The target is a bacterial deoxyuridine 5'-triphosphate nucleotidohydrolase, an enzyme that hydrolyzes dUTP. The site consists of several strands and their neighboring loops, and the binder is a 76-residue minibinder.

Target sequence: MKIKVKKLSPDAILPEYHSEGAAGADIYCCLEKDIELKPNEIVIIPTGLAVEIPEGYELQIRPRSGLASKGIILPNSPGTIDSDYRGEIKVIVMNLSGSNFVIKKHDRIAQMVLSKFEKIEFIEVDELSPTRRGEGGFGSTGVKRKF

Starting binder: MPALRIRVTEDGEVEATNAFTGEPFKVIEGPEDDPDYAMRIDAVMRAGSKAFRHLLLVSEDFTVKVLAKRRLPPRN

Backbone model:
């Protein structure tokens, strides 16, 4: 799918898929210099990009596994960018690793996934259709035994 | 492009600064009453041995609005 993107800074880098099978495009930060992120701090990172998303779609901002494994998370993940948003895409990052982490200029700080969604029309009913699970939930057999 | 740094003090107060210059951004308290806030953050932030859960809205000009805050009990 083609999505219009505006660079808000000449230094901004367009998102890139880094493998043929990738579901998400890597998002580059657009920083004037490196940022040291101390433990338990949150930083909101500019990307220098704004996008035009078609109605009925969202962009999800998701963590990269390489950063997540180092304790660098996106506390609002998955973040949703609605189809009517025209502001800068920003990435919220939090350091839970217990040590300082340096976010470098033009690091790949997150990924974006374009996703189609359906809006729900709720129909209120008094009863639901029965199932084998019923109200048992979460793989429960309800029965146990002992011990 | 500016970057916003957020941290919490040992008193549970939110500090918001420019990540490059240290210049403070405005921090206010209030209800969620305006769609012009672009970003919502629900996070547990630690300061020393204390932990706080904050619900924040961050505007495009990096004004941080604290919608709710709560000190969490110590973990055993």
């Amino acid at each position: 799918m083609k999505i219009k993107v505006k660079k808000l800074s000449p230094d901004a880098i367009l998102p890139e898929y880094h493998s043929e099978g990738a579901a998400g495009a890597d998002i580059y930060c657009c920083l004037e210099k490196d940022i040291e992120l101390k433990p338990n701090e949150i930083v909101i990172i500019p990307t220098g990009l704004a996008v035009e998303i078609p109605e009925g779609y969202e962009l999800q901002i998701r963590p990269r596994s390489g950063l997540a494994s180092k304790g660098i998370i996106l506390p609002n993940s998955p973040g949703t960018i609605d189809s009517d948003y025209r502001g800068e895409i920003k990435v919220i990052v939090m350091n839970l690793s217990g040590s300082n982490f340096v976010i470098k200029k033009h690091d790949r700080i997150a990924q974006m996934v374009l996703s189609k969604f359906e809006k729900i029309e709720f129909i209120e009913v008094d009863e639901l259709s029965p199932t084998r699970r019923g109200e048992g939930g979460f793989g429960s057999t309800g029965v146990k035994r002992k011990f | 492009m500016p970057a916003l740094r957020i941290r919490v003090t040992e008193d549970g107060e939110v500090e918001a600064t420019n990540a490059f210059t240290g210049e403070p951004f405005k921090v206010i308290e209030g209800p969620e009453d305006d769609p012009d806030y672009a970003m919502r953050i629900d996070a547990v932030m630690r300061a020393g041995s204390k932990a706080f859960r904050h619900l924040l809205l961050v505007s495009e000009d990096f004004t941080v609005k604290v919608l709710a805050k709560r000190r969490l009990p110590p973990r055993n």

The binder's first strand pairs with the target strand carrying I42 and I44, while other binder residues reach the target's L31–I35 stretch, K90 and I92. All structures and outcomes here come from computation, not experiment. Each variant is compared with the reference, the best design up to that point.

## Variant 1: F20Y

What does F20Y do to binding?

It enhances predicted binding. In a binder loop, F20 lies against the target's L31, E32, K33 and I35. Tyrosine keeps these contacts and adds a hydrogen bond to the E32 backbone, plausibly through its hydroxyl. Binder M1 also gains contacts, including a backbone hydrogen bond with target C30, although binder I6 loses side-chain contact with target I42. F20Y becomes the reference.

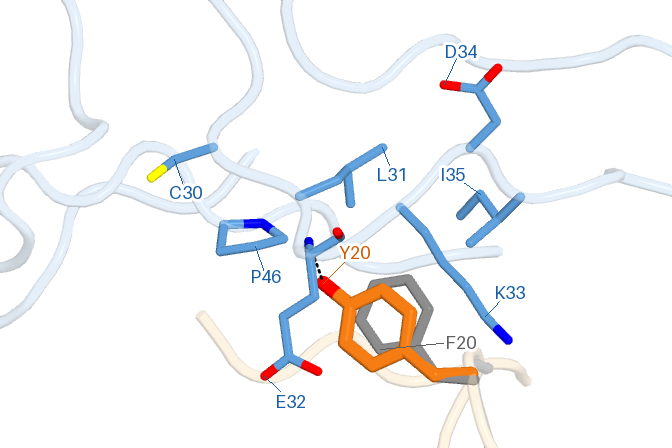
F20Y near L31, E32, K33 and I35, with the old side chain gray, the new one orange and target residues blue. The close-ups each come from a single predicted structure, whose polar contacts are dashed; the text counts only contacts that most of the models share.

## Variant 2: Y20H

What happens when the binder carries Y20H?

Predicted binding deteriorates sharply. Histidine touches the same target residues but loses the E32 hydrogen bond, and binder M1 loses its bond to target C30. Phenylalanine lacks both bonds too, so histidine's smaller, more polar ring may also suit target L31 and I35 poorly. Y20 stays.

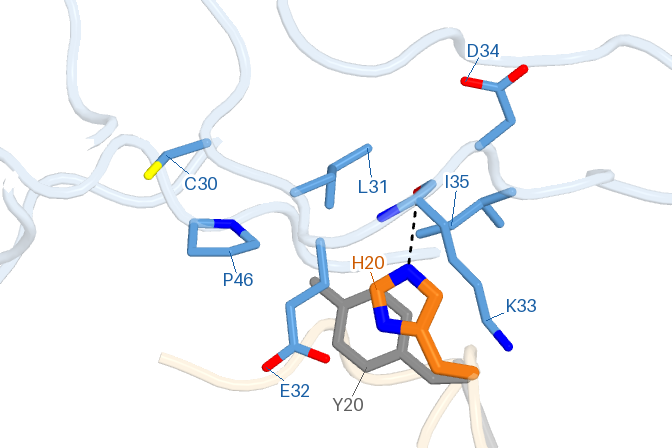
Y20H beside target L31, E32, K33 and I35.

## Variant 3: R5L

Does R5L compromise recognition of the target?

No, predicted recognition is about the same. On the binder's first strand, R5 forms a salt bridge with target E41, hydrogen-bonds to the E36 backbone and touches V43. Leucine retains only contact with E41. Arginine's polar bonds may add little overall because water competes for them. The reference keeps R5.

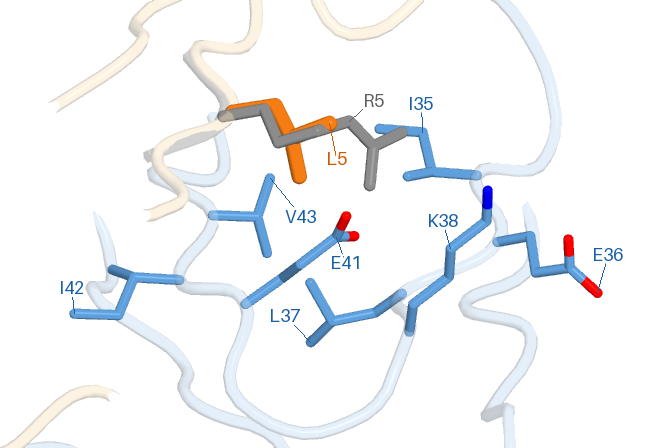
R5L with target E36, E41 and V43.

## Variant 4: I6R

How does I6R affect binding?

It severely impairs predicted binding. Binder I6 helps pair the two proteins' strands through a backbone hydrogen bond with target I42. With arginine, the binder cannot be placed reliably, so no new contacts can be described. A long, charged side chain may disturb the pairing or the binder's own fold. I6 is retained.

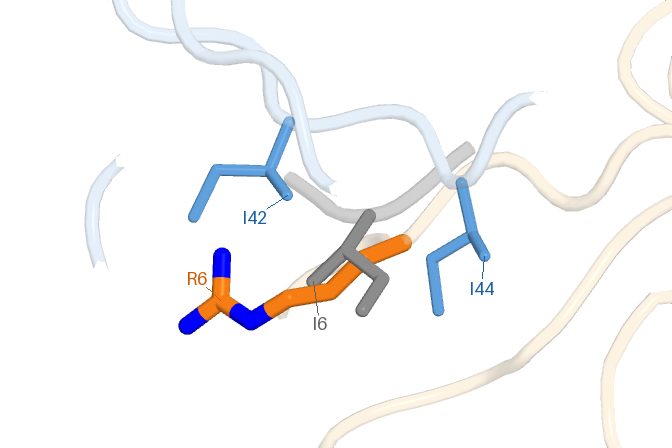
I6R near target I42 and I44.

## Variant 5: Y20A

What becomes of binding with Y20A?

It is expected to deteriorate greatly. Tyrosine spans the target's L31, E32, K33 and I35, whereas alanine touches only K33, with a hydrogen bond involving backbone. Binder M1 also loses target S9 and C30 while gaining E88. A methyl group apparently cannot cover the ring's surface, and the edit is dropped.

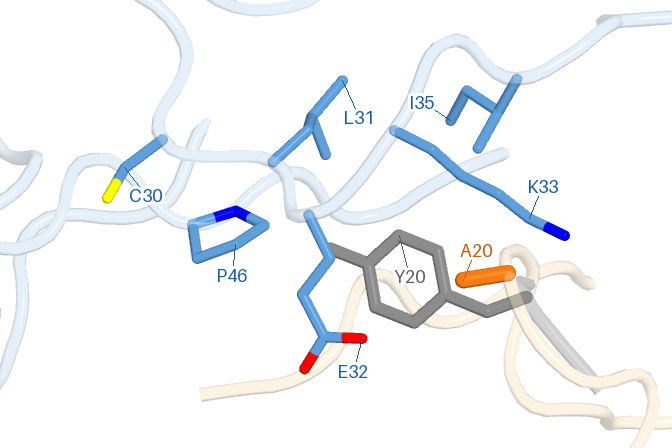
Y20A facing target L31, E32, K33 and I35.

## Variant 6: H54V

Does H54V weaken recognition?

No, predicted recognition improves. Neither histidine nor valine at this position on the binder's fifth strand touches the target consistently. Elsewhere, binder M45 gains contact with target M94, and binder Y37 leaves target Y85. Valine favors strands and might steady the binder's sheet, but the contacts do not establish a cause. F20Y/H54V becomes the reference.

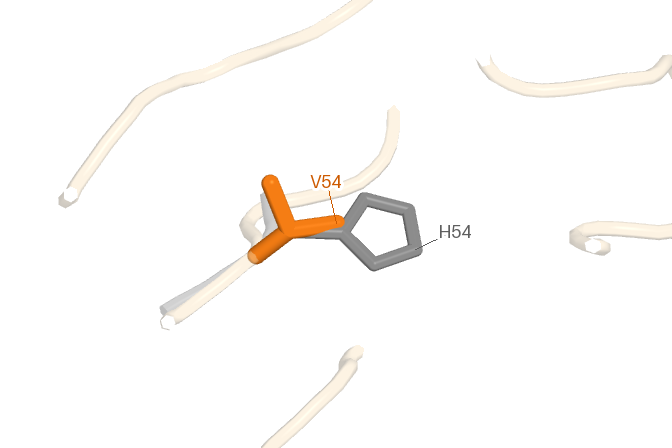
H54V, with no target residue close enough to be drawn.

## Variant 7: M39E

What does M39E do to binding?

It greatly impairs predicted binding. On the binder's fourth strand, M39 nestles against target I44, K90 and I92. Glutamate holds none of them, and binder I41 loses target I42 and I92 as well. New contacts, including a salt bridge from binder D42 to target K90, do not compensate. This largely hydrophobic patch probably rejects a charge despite the nearby lysine. M39 stays.

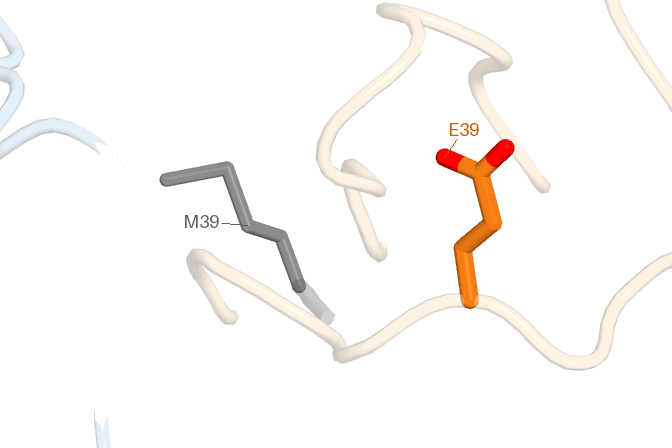
M39E, with the old binder laid onto the new pose and no target residue near enough to draw.

## Variant 8: R70E

What happens when the binder carries R70E?

Predicted binding stays roughly level. Position 70, on the binder's sixth strand, has no lasting contact with the target as either arginine or glutamate, which probably explains why reversing its charge matters little. Binder Y37 regains contact with target Y85, without evident benefit. The reference is unchanged.

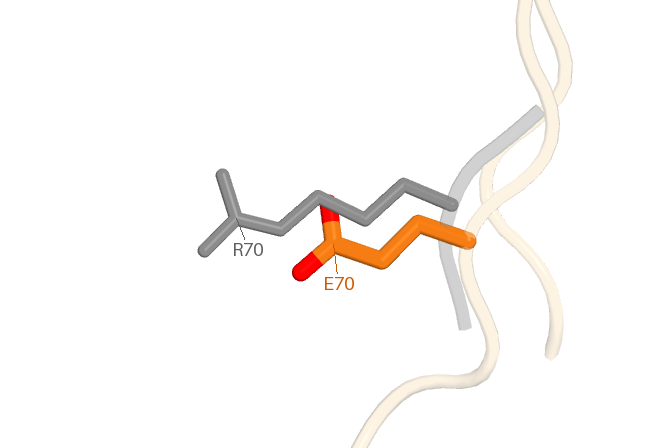
R70E, with no target residue within drawing range.

## Variant 9: L4G

Does L4G compromise recognition?

No, modelled recognition is essentially unaffected. L4, on the binder's first strand, meets target I44 through both its side chain and a backbone hydrogen bond. Glycine keeps that bond, although binder M1 loses its own to target C30. Binder F62 now touches target I44, perhaps making up for the missing leucine. The edit is not carried forward.

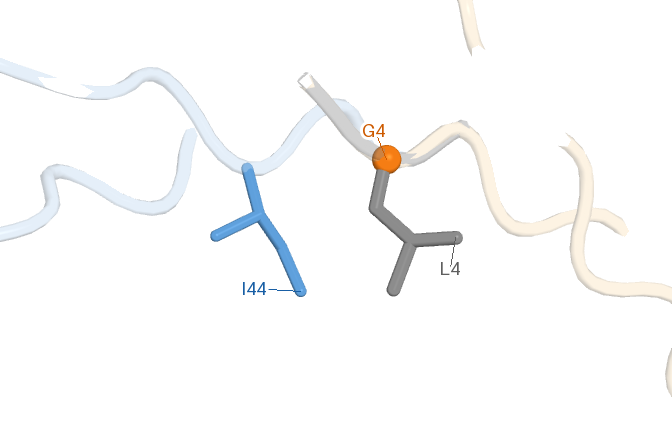
L4G opposite target I44.

## Variant 10: Y20S

How does Y20S affect binding?

It strongly impairs predicted binding. Like alanine, serine touches and hydrogen-bonds only to target K33, giving up L31, E32 and I35, and binder M1 again loses target S9 and C30. A hydroxyl seems of little use without a ring to cover the surface and carry it toward E32. Y20 remains.

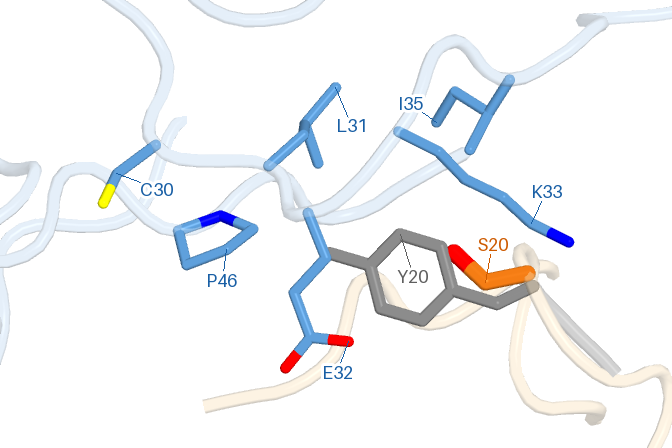
Y20S alongside target L31, E32, K33 and I35.

## Variant 11: R5M

What becomes of binding with R5M?

It is expected to stay about level. Methionine gives up arginine's salt bridge to target E41 and hydrogen bond to E36, but lies along target L37, E41 and V43. Together with leucine, it suggests that this position does not need a positive charge. R5 is kept.

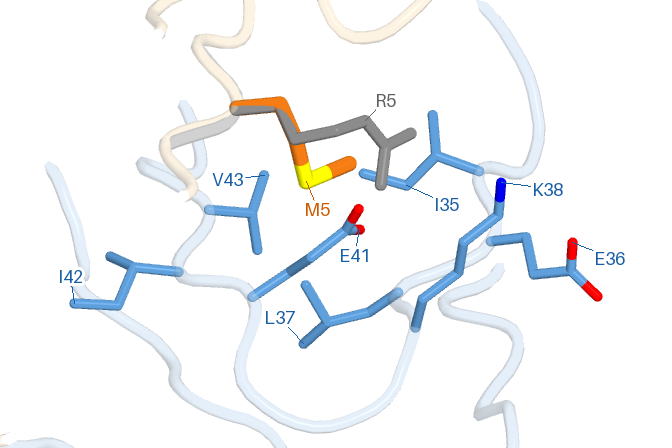
R5M among target E36, L37, E41 and V43.

## Variant 12: M1K

Does M1K weaken recognition?

No, predicted recognition hardly changes. At the binder's N-terminus, M1 touches target L8, S9, C30, P46 and G48, with a backbone hydrogen bond to C30. Lysine keeps all but L8 and adds a salt bridge to target E88, while binder F62 gains target I44. Lysine's long hydrocarbon stem probably stands in for methionine, with gains and losses balancing. The reference keeps M1.

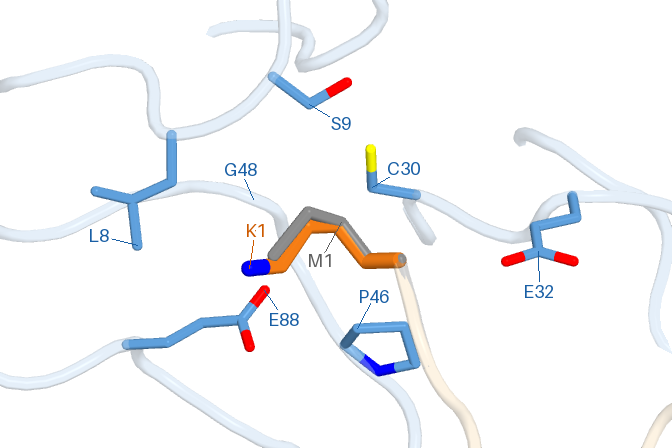
M1K with target L8, S9, C30, P46, G48 and E88.

## Variant 13: V58Y

What does V58Y do to binding?

It impairs predicted binding. V58, on the binder's fifth strand, rests against target I44. Tyrosine keeps that contact and adds a hydrogen bond to target K90. However, binder M39 loses target I44, and binder M1 loses target L8 and trades its C30 hydrogen bond for one to E32. The bulky ring may crowd its neighbors, costing more than it adds. V58 stays.

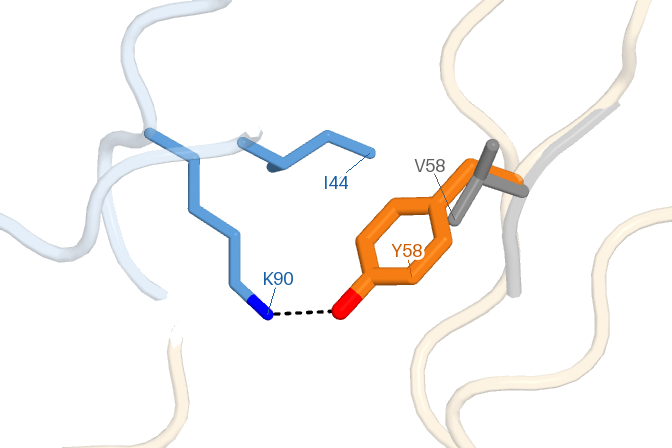
V58Y next to target I44 and K90.

## Variant 14: F62I

What happens when the binder carries F62I?

Predicted binding deteriorates steeply. F62, on the binder's sixth strand, lies against target K90, where an aromatic ring can suit both the lysine's hydrocarbon stem and its charge. Isoleucine loses this contact, suggesting that hydrophobicity alone is not enough. Binder Y37 gains target D84 and Y85, but binder M1 loses target S9 and C30. F62 is retained.

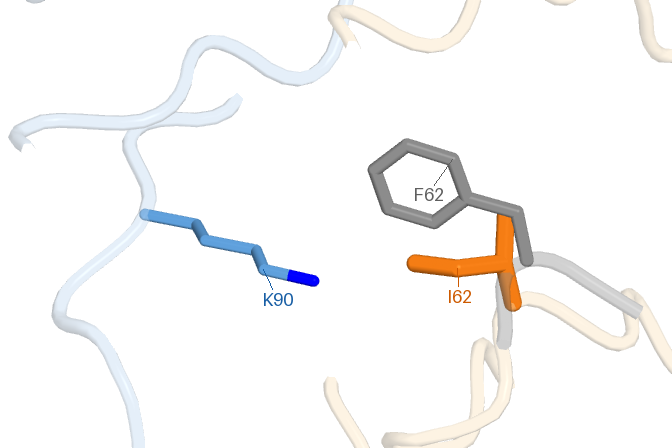
F62I near target K90.

## Variant 15: L4V

Does L4V compromise recognition?

Yes, predicted recognition is compromised. Valine keeps both leucine's backbone hydrogen bond and its side-chain contact with target I44, yet binder M1 loses target S9 and C30. Since glycine is tolerated, smaller size is an unlikely cause. Valine's branching beside the backbone may shift the N-terminus, though the contacts leave this unsettled. L4 stays.

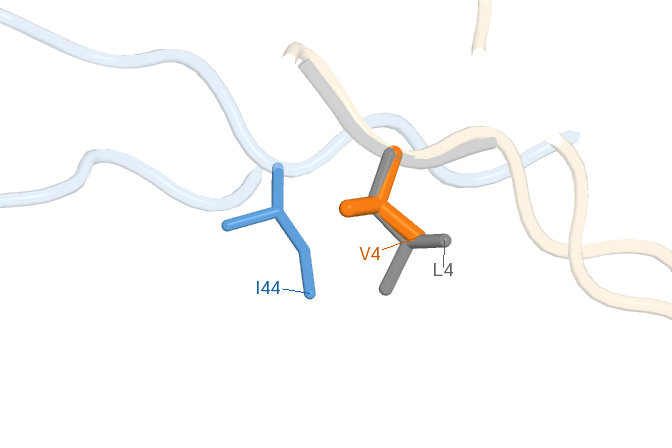
L4V against target I44.

## Variant 16: I6K

How does I6K affect binding?

It drastically impairs predicted binding. In place of isoleucine's backbone pairing with target I42, lysine yields no trustworthy arrangement of the complex, just as with arginine. A long, positively charged side chain appears unsuitable here, whether for the interface or for the binder's fold. The reference is unchanged.

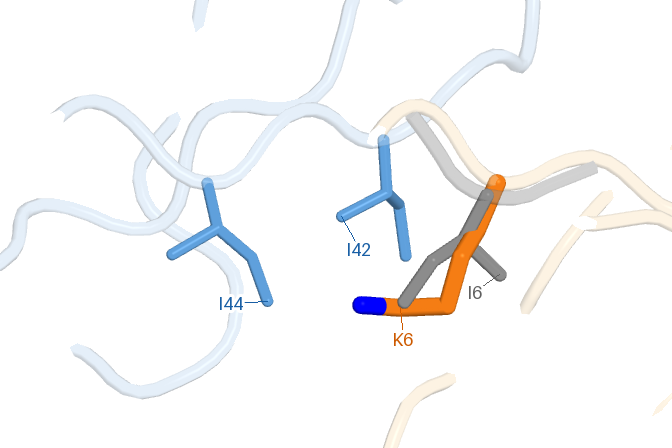
I6K near target I42 and I44.

## What the target wants

The best design is F20Y/H54V, with a confidently modelled interface and predicted binding far better than at the start.

Final binder: MPALRIRVTEDGEVEATNAYTGEPFKVIEGPEDDPDYAMRIDAVMRAGSKAFRVLLLVSEDFTVKVLAKRRLPPRN

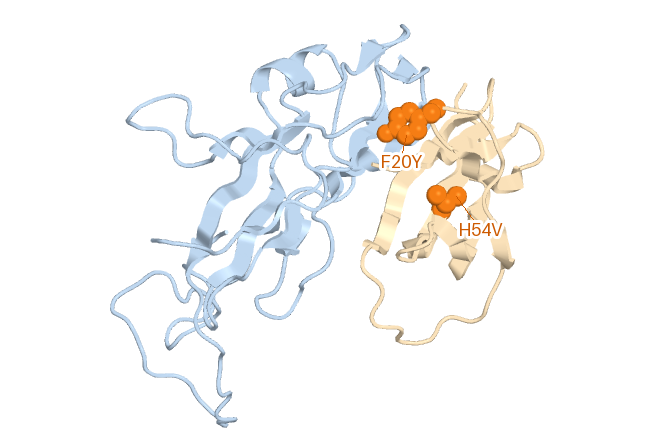
The final complex, with the target pale blue, the binder pale orange and the side chains of F20Y and H54V as orange spheres.

The predictions favor a binder that pairs its backbone with target I44 and I42 through positions 4 and 6, and covers the hydrophobic surface of target I42, I44 and I92. On the binder, that means isoleucine at 6, an uncharged, hydrophobic methionine at 39 and a compact valine at 58. Aromatic rings are favored at 62, against target K90, and at 20, where tyrosine both covers the target's L31–I35 stretch and bonds to the E32 backbone. Valine is preferred to histidine at 54, apparently for an indirect reason.

Binder positions 1, 5 and 70 tolerate the changes of charge tried, with no predicted gain, and position 4 accepts glycine. The predictions argue against a long positive side chain at 6, glutamate at 39, histidine or small residues at 20, tyrosine at 58, isoleucine at 62 and valine at 4. They also caution that a new hydrogen bond or salt bridge may not repay the loss of hydrophobic contact nearby.